Client: The target is Mini-ribonuclease 3 from Cyanophyceae, and the binder is a nanobody.

Target sequence: MTLSDTQLRSLSPLALAYIGDAVYELFVRSCYLVPPQRVQAYHRQVVSQVRAEQQAHYLELLRPHLTQAEEEITRRGRNAAPKRRQRAQPADYQQATALEALMGYLYLTDSQRLVEVLSYLPLNEEAP

Starting binder: EVQLVESGGGLVQAGGSLRLSCVASGITLSNAWMAWYRQPPGNERDWVATILAVLILYADSVKGRFTVSRDNAKNTLYLQMNSLEPEDTATYYCWDYRTRIWGQGTLVTVSS

Structure prediction before any mutation:
């Protein structure tokens, strides 16, 4: 999917995070589909990777690999995050929103870069 | 030690087909993030396709013509190339995202 520069600039950081939440979860869920397991086992593995504390940690792992434009997107996402939504620590929630905004941005602009960025994360390292 | 060995390249006429293989050792492909890249003569490596567990992504230039598949029993990644065109001429490489290891490549030449 490709948007024009004008269309991209019109998207709020929260809109980017909205789509990025789905994109990130799609990739995480895909990591655990093979070998086949019961749905409850998939759920437990996915939850461990999408909770705000984990996403905040993952964003920190990514920072050395991000371009200047990508860092700006994470800053905008962090700053746009709602003040209180969840039981997670406020800083973790802001950083999770920043990660999601980055995922949404890359999904809309450069799917190869999205894959490259996600490849720095240990999404697929959980052993049985 | 991780090794990736590509094979199956050769000379083919435009409109033809080839299947490339990438045999892996030292890693298990069933959950690996792998990609195919190609390097046309005198140019830089271009991304062709990526397989992420069950998700497969293709470059626009090869969509509908190329198919990635995996044989876990043989620990082998495949690239089925159909409707080949002269601009597909390149050395094709497989790539493992986790180890950052390239194979040595296999040459595909598409004649008009």
């Amino acid at each position: 999917m490709t948007l024009s520069d004008t269309q991209l600039r019109s998207l709020s950081p929260l809109a980017l995070a909205y789509i990025g939440d789905a994109v990130y979860e799609l990739f995480v869920r895909s990591c655990y589909l093979v070998p086949p397991q019961r749905v409850q086992a998939y759920h437990r593995q996915v939850v461990s990777q999408v909770r705000a504390e984990q996403q905040a940690h993952y964003l920190e792992l990514l920072r050395p690999h991000l371009t200047q434009a990508e860092e700006e997107i994470t800053r905008r996402g962090r700053n746009a995050a709602p003040k209180r939504r969840q039981r997670a620590q406020p800083a973790d929630y802001q950083q999770a929103t920043a990660l999601e905004a980055l995922m949404g941005y890359l999904y809309l602009t450069d799917s190869q870069r999205l894959v490259e960025v996600l490849s720095y994360l240990p999404l697929n390292e959980e052993a049985p | 030690e991780v090794q990736l060995v590509e094979s199956g390249g050769g000379l083919v006429q435009a409109g033809g087909s080839l299947r490339l293989s990438c045999v892996a050792s030292g890693i298990t492909l069933s959950n690996a993030w792998m990609a195919w890249y190609r390097q046309p003569p005198g140019n830089e490596r271009d991304w062709v396709a990526t397989i992420l567990a069950v998700l497969i992504l293709y470059a626009d230039s090869v969509k509908g013509r190329f198919t990635v598949s995996r044989d876990n029993a043989k620990n082998t990644l495949y690239l089925q190339m159909n409707s080949l065109e002269p601009e597909d001429t390149a050395t094709y490489y497989c790539w493992d995202y986790r180890t950052r290891i390239w194979g040595q490549g296999t040459l595909v030449t598409v004649s008009s």

What is the site like?

Consultant: It is mostly helical, with hydrophobic target residues such as F27, V115 and L118 among polar ones such as S30, Q112 and S119. Numbering is sequential along each chain, with no antibody scheme. All structures and outcomes here are computed rather than measured.

Client: Consider L52V/A53G. Does it raise, lower or preserve binding?

Consultant: It is predicted to raise it, and becomes the working design. In CDR2, V52 keeps leucine's contact with target F27 but leaves V115, while G53 only grazes target S30. Smaller side chains may let the loop settle better, though neither mutation is isolated.

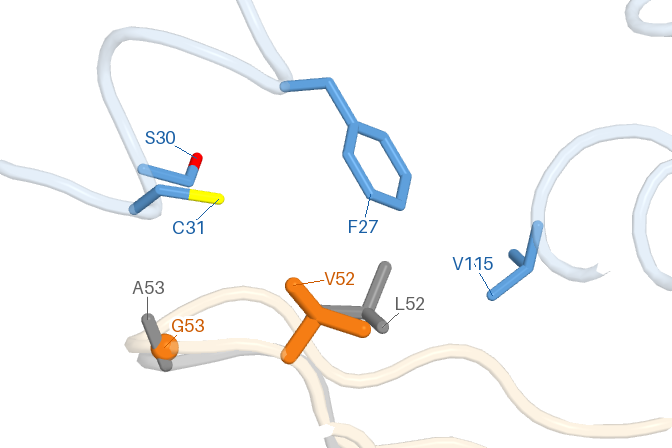
L52V/A53G by target F27, S30, C31 and V115, with old side chains gray, new ones orange and target residues blue. Only one of the repeated predictions is pictured each time, with dashes for its possible hydrogen bonds; a bond that most other predictions lack is treated as absent in the text.

Client: What would you expect from L57F?

Consultant: Expect roughly unchanged binding, so L57 stays. This CDR2 leucine just brushes target V115, whereas phenylalanine lies against both F27 and V115. The added contact brings no clear predicted benefit here.

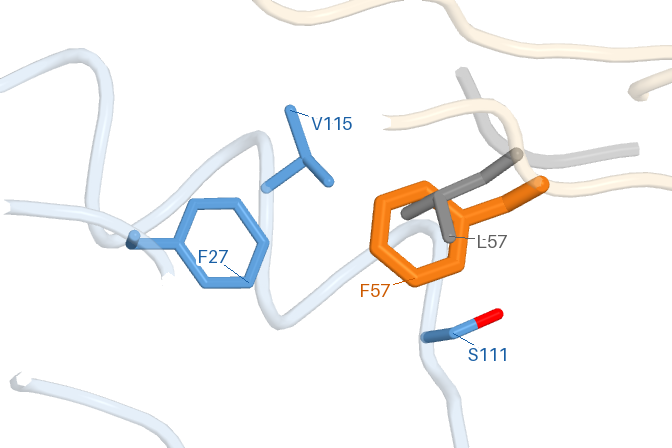
L57F beside target F27, S111 and V115.

Client: Does N31D/L55D/Y97W/R100I make a better or a worse binder?

Consultant: A far worse one, by prediction, with no reliable placement on the target. In the working design, L55 meets target F27, Y97 covers target V115, E116 and S119, and R100 hydrogen-bonds to target S119. Putting a charge by an aromatic ring or losing that bond could hurt, but the causes cannot be separated.

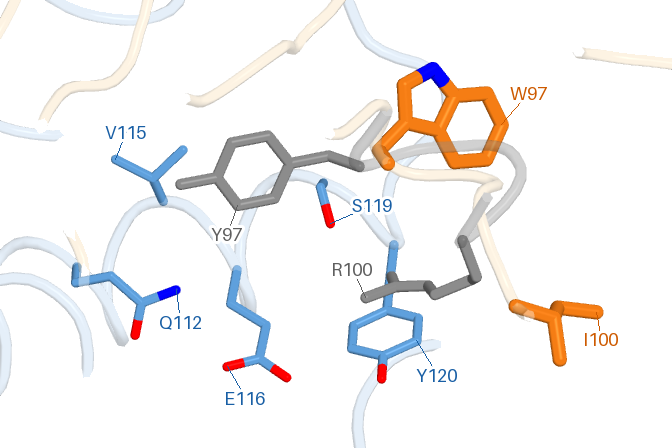
Y97W/R100I laid onto the earlier design's pose, near target V115, E116, S119 and Y120.

Client: Consider N31K. Does binding rise, fall or hold?

Consultant: It rises in the prediction, and the mutation is kept. In CDR1, N31 has only a glancing contact with target N124, and lysine finds no stable partner, so the contacts do not explain the gain.

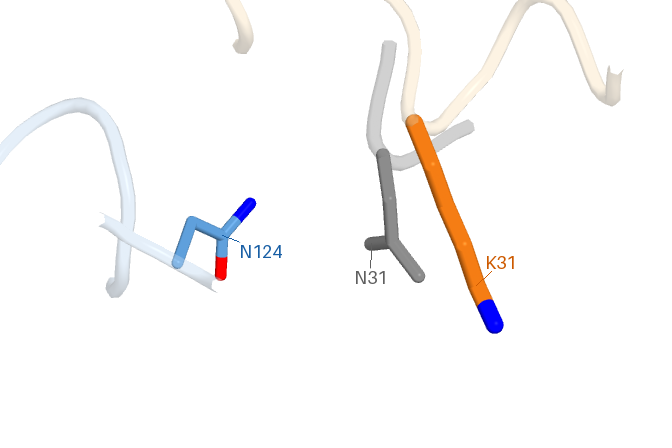
N31K near target N124.

Client: What should I expect if G53V is applied?

Consultant: Expect stronger binding, probably, and V53 joins the working design. Glycine skims target S30, while valine rests against target C31. A small branched hydrophobic group plausibly fills space that glycine leaves empty.

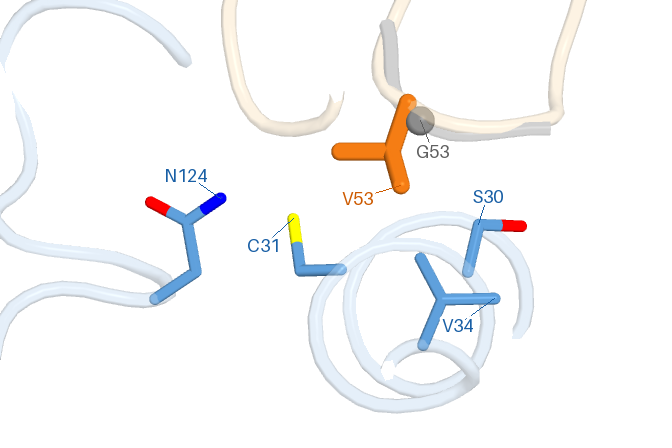
G53V with target S30, C31, V34 and N124.

Client: Is the binder better or worse with W33G/V54I/R98H?

Consultant: Predicted to be much worse, with no trustworthy bound structure. W33 in CDR1 normally spans target C31, V115, L118, S119 and L123. V54 meets target S30 and L33, and R98 bonds to the target backbone at L123. Removing the broad indole ring is my main suspect, although it is not the only change.

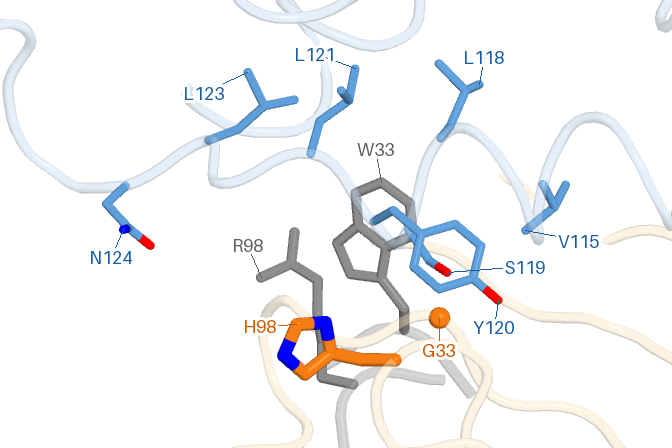
W33G/R98H near target V115, L118, S119 and L123.

Client: Take K31N/W33F/V53N/L57A. Does it raise, lower or preserve binding?

Consultant: It sharply lowers predicted binding. F33 reaches target F27 and keeps L118 and S119, but loses C31, V115 and L123. N53 adds a hydrogen bond to target S30, while N31 and A57 have no lasting contacts. The binder's Y37 and R98 also lose their hydrogen bonds, and L55 leaves target F27. The new bond apparently cannot repay those losses.

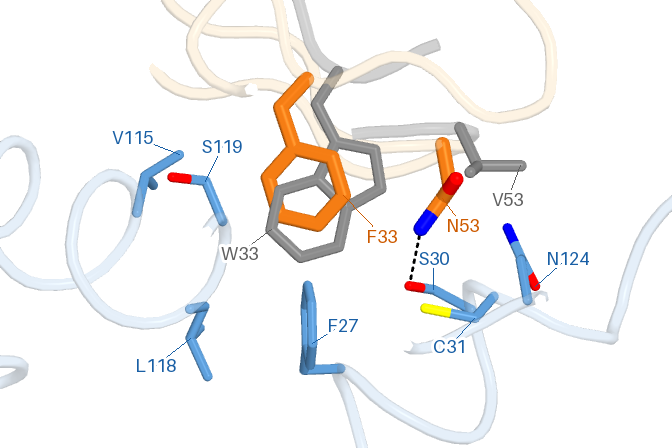
W33F/V53N among target F27, S30, C31, V115 and L118.

Client: What would you expect of T50Y/V54I/Y97W/R98L?

Consultant: Expect far weaker binding, with no dependable pose. The binder's T50 and Y97 both sit against target V115, so enlarging both may crowd that helix. Leucine also lacks the side-chain donors with which R98 bonds to the target backbone. Either explanation is an inference.

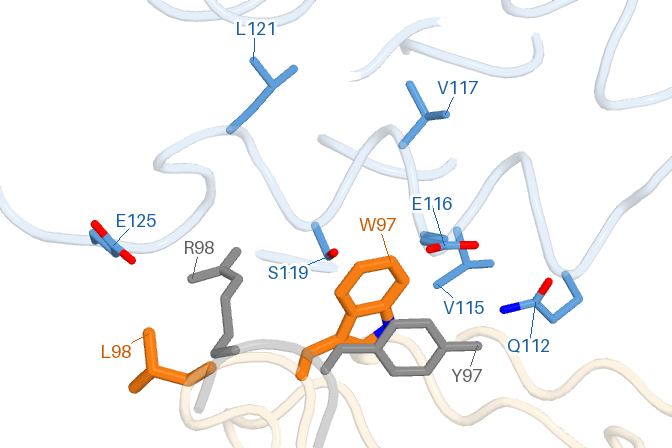
Y97W/R98L laid onto the earlier design's pose, by target V115, E116, S119 and L121.

Client: Can you assess whether S30T/V52G/V54P/Y97F improves the binder?

Consultant: It comes out far worse in the prediction, and cannot be placed with confidence. The binder's S30 has no regular contact to lose, but glycine removes V52's side chain from target F27 and V115, and proline may distort CDR2. Y97F deletes a hydroxyl, whose own importance remains unknown.

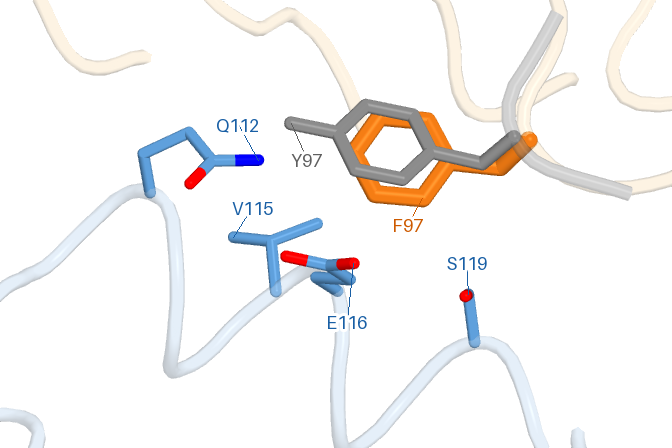
Y97F laid onto the earlier design's pose, beside target Q112, V115, E116 and S119.

Client: Consider V53F/L55Y/R100F. Which way does binding go?

Consultant: Steeply down, as modelled, and no convincing complex emerges. V53 and L55 fit against target C31 and F27 respectively, where aromatic rings may be too bulky. F100 also cannot reproduce arginine's hydrogen bond to target S119.

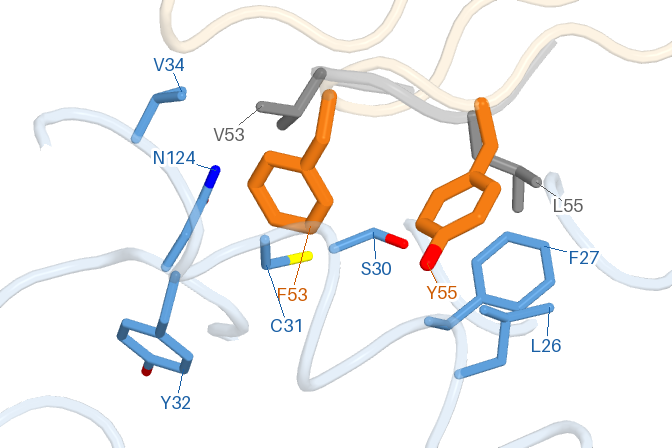
V53F/L55Y laid onto the earlier design's pose, near target L26, F27, S30 and C31.

Client: What would you expect from Y97N alone?

Consultant: Expect weaker binding, likely, so Y97 stays. This CDR3 tyrosine lies across target V115, E116 and S119, while asparagine hardly reaches S119. The binder's W33 trades target C31 and L123 for F27, and framework Y37 loses its bond to target Q112. The ring therefore seems to help position the wider interface.

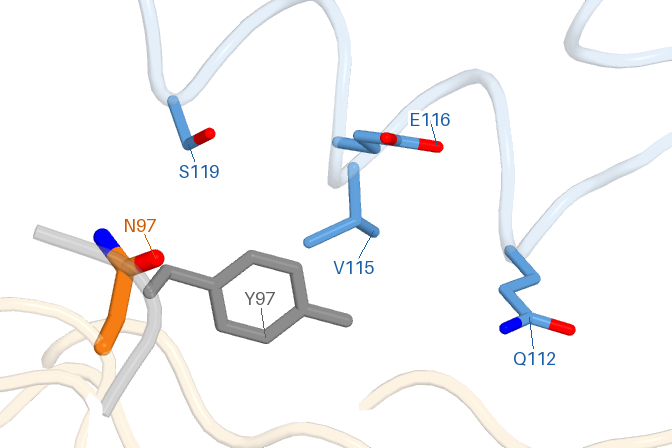
Y97N facing target Q112, V115, E116 and S119.

Client: Does K31F/V53N give a better or a worse binder?

Consultant: A much worse one, the prediction says. F31 picks up target P35, and N53 moves from target C31 to V34. Meanwhile W33 loses target V115, Y97 loses target E116, and R98 loses its backbone bond. The new loop contacts may draw the binder away from the helix.

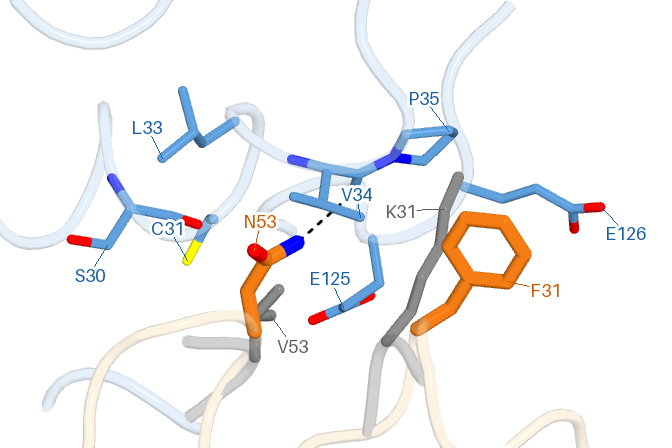
K31F/V53N near target S30, C31, V34 and P35.

Client: Consider T50A/V54I/L55I. Is binding raised, lowered or preserved?

Consultant: Raised, by prediction, and this variant becomes the working design. I55 contacts target L26, F27 and S30, where leucine meets only F27. A50 retains target V115, and I54 keeps target S30 but loses L33. Framework W47 gains target S111, while R98's backbone bond disappears. Isoleucine's shape may suit position 55, but the credit belongs to the set.

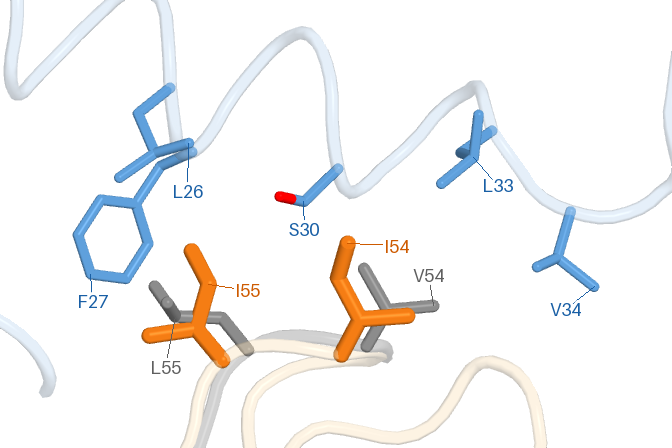
V54I/L55I against target L26, F27, S30 and L33.

Client: What would you expect with T28N/A50T/L57F/T99R?

Consultant: Expect stronger binding, probably, and all four carry forward. F57 nestles among target F27, Y107, S111 and V115, a patch that leucine only skims. R99 in CDR3 gains target P128, T50 still meets target V115, and N28 makes no settled contact. The binder's W47, V52 and I54 each give up some packing. Since L57F alone is neutral in the earlier variant, any benefit from it may depend on its new neighbours.

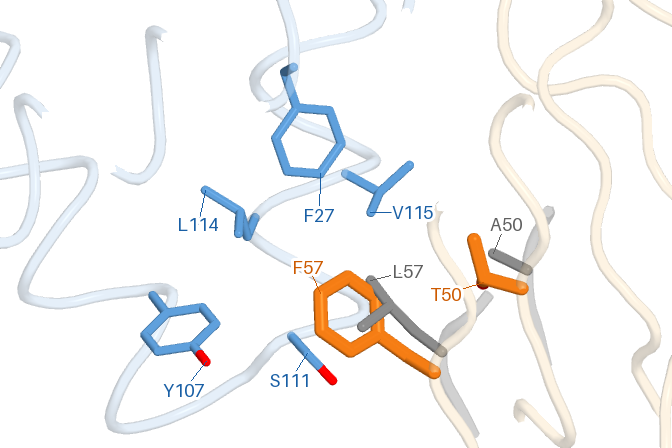
A50T/L57F with target F27, Y107, S111 and V115.

Client: Would F57S turn this into a better or a worse binder?

Consultant: A far worse one, as computed, so F57 stays. Serine keeps just a faint contact with target S111 and abandons F27, Y107 and V115. R98 regains its bond to the backbone of target L123, without rescuing the result. This single mutation suggests that the patch needs hydrophobic cover.

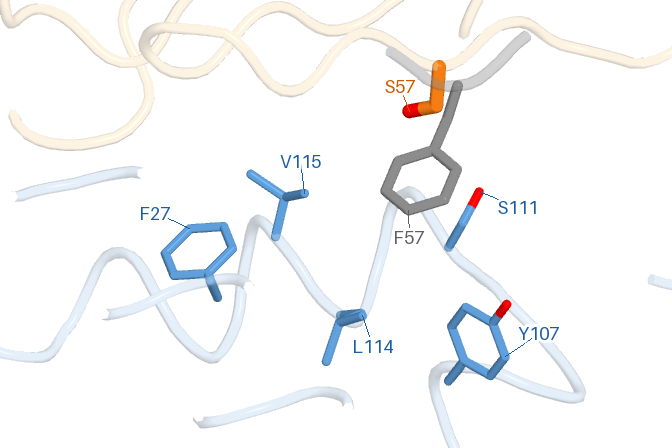
F57S beside target F27, Y107, S111 and V115.

Client: Consider I27F in the binder. Does it raise, lower or preserve binding?

Consultant: It is predicted to preserve it, and the working design keeps I27. Neither side chain at this CDR1 position engages the target consistently. Elsewhere V52 regains target V115 and R98 bonds to target N124, with no clear advantage.

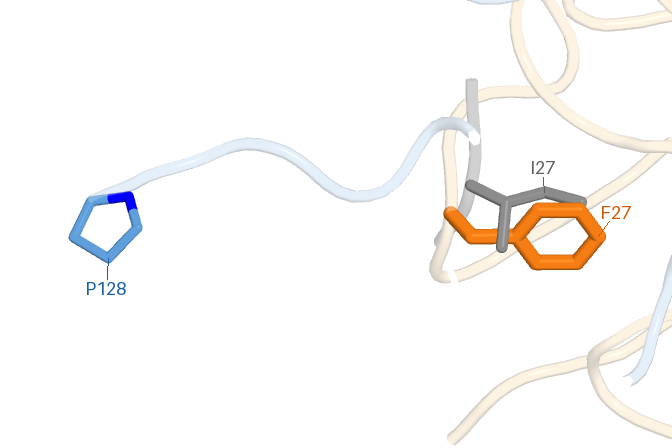
Binder mutation I27F with target P128.

Client: Which design is best overall?

Consultant: The one carrying T28N/N31K/L52V/A53V/V54I/L55I/L57F/T99R relative to the start. It is predicted to bind far better, and its interface is modelled with confidence.

Final binder: EVQLVESGGGLVQAGGSLRLSCVASGINLSKAWMAWYRQPPGNERDWVATIVVIIIFYADSVKGRFTVSRDNAKNTLYLQMNSLEPEDTATYYCWDYRRRIWGQGTLVTVSS

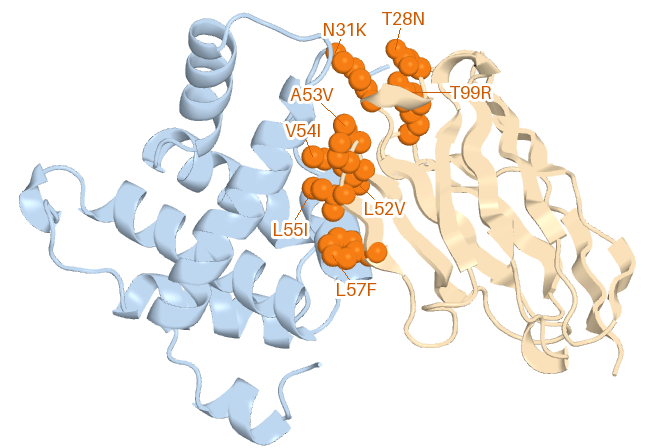
The final complex, with the target pale blue, the binder pale orange and side chains that differ from the start as orange spheres.

Client: So what does this target want from a binder?

Consultant: The predictions favor aromatic side chains around target V115: W33 reaching target C31, L118 and L123, F57 against target F27 and Y107, and Y97 along target E116 and S119. Single mutations support the roles of F57 and Y97, while the case for W33 rests on contacts and combined changes.

They also favor compact aliphatic residues at binder positions 52 to 55, facing target L26, F27, S30 and L33, and a small threonine or alanine at 50. Hydrogen bonds complete the interface, from Y37 to target Q112, R100 to target S119 and, less consistently, R98 to the target backbone.

They argue against small polar residues at binder positions 57 and 97. More tentatively, since those mutations come in groups, they disfavor shrinking W33 or placing polar or aromatic residues at 53 and 55.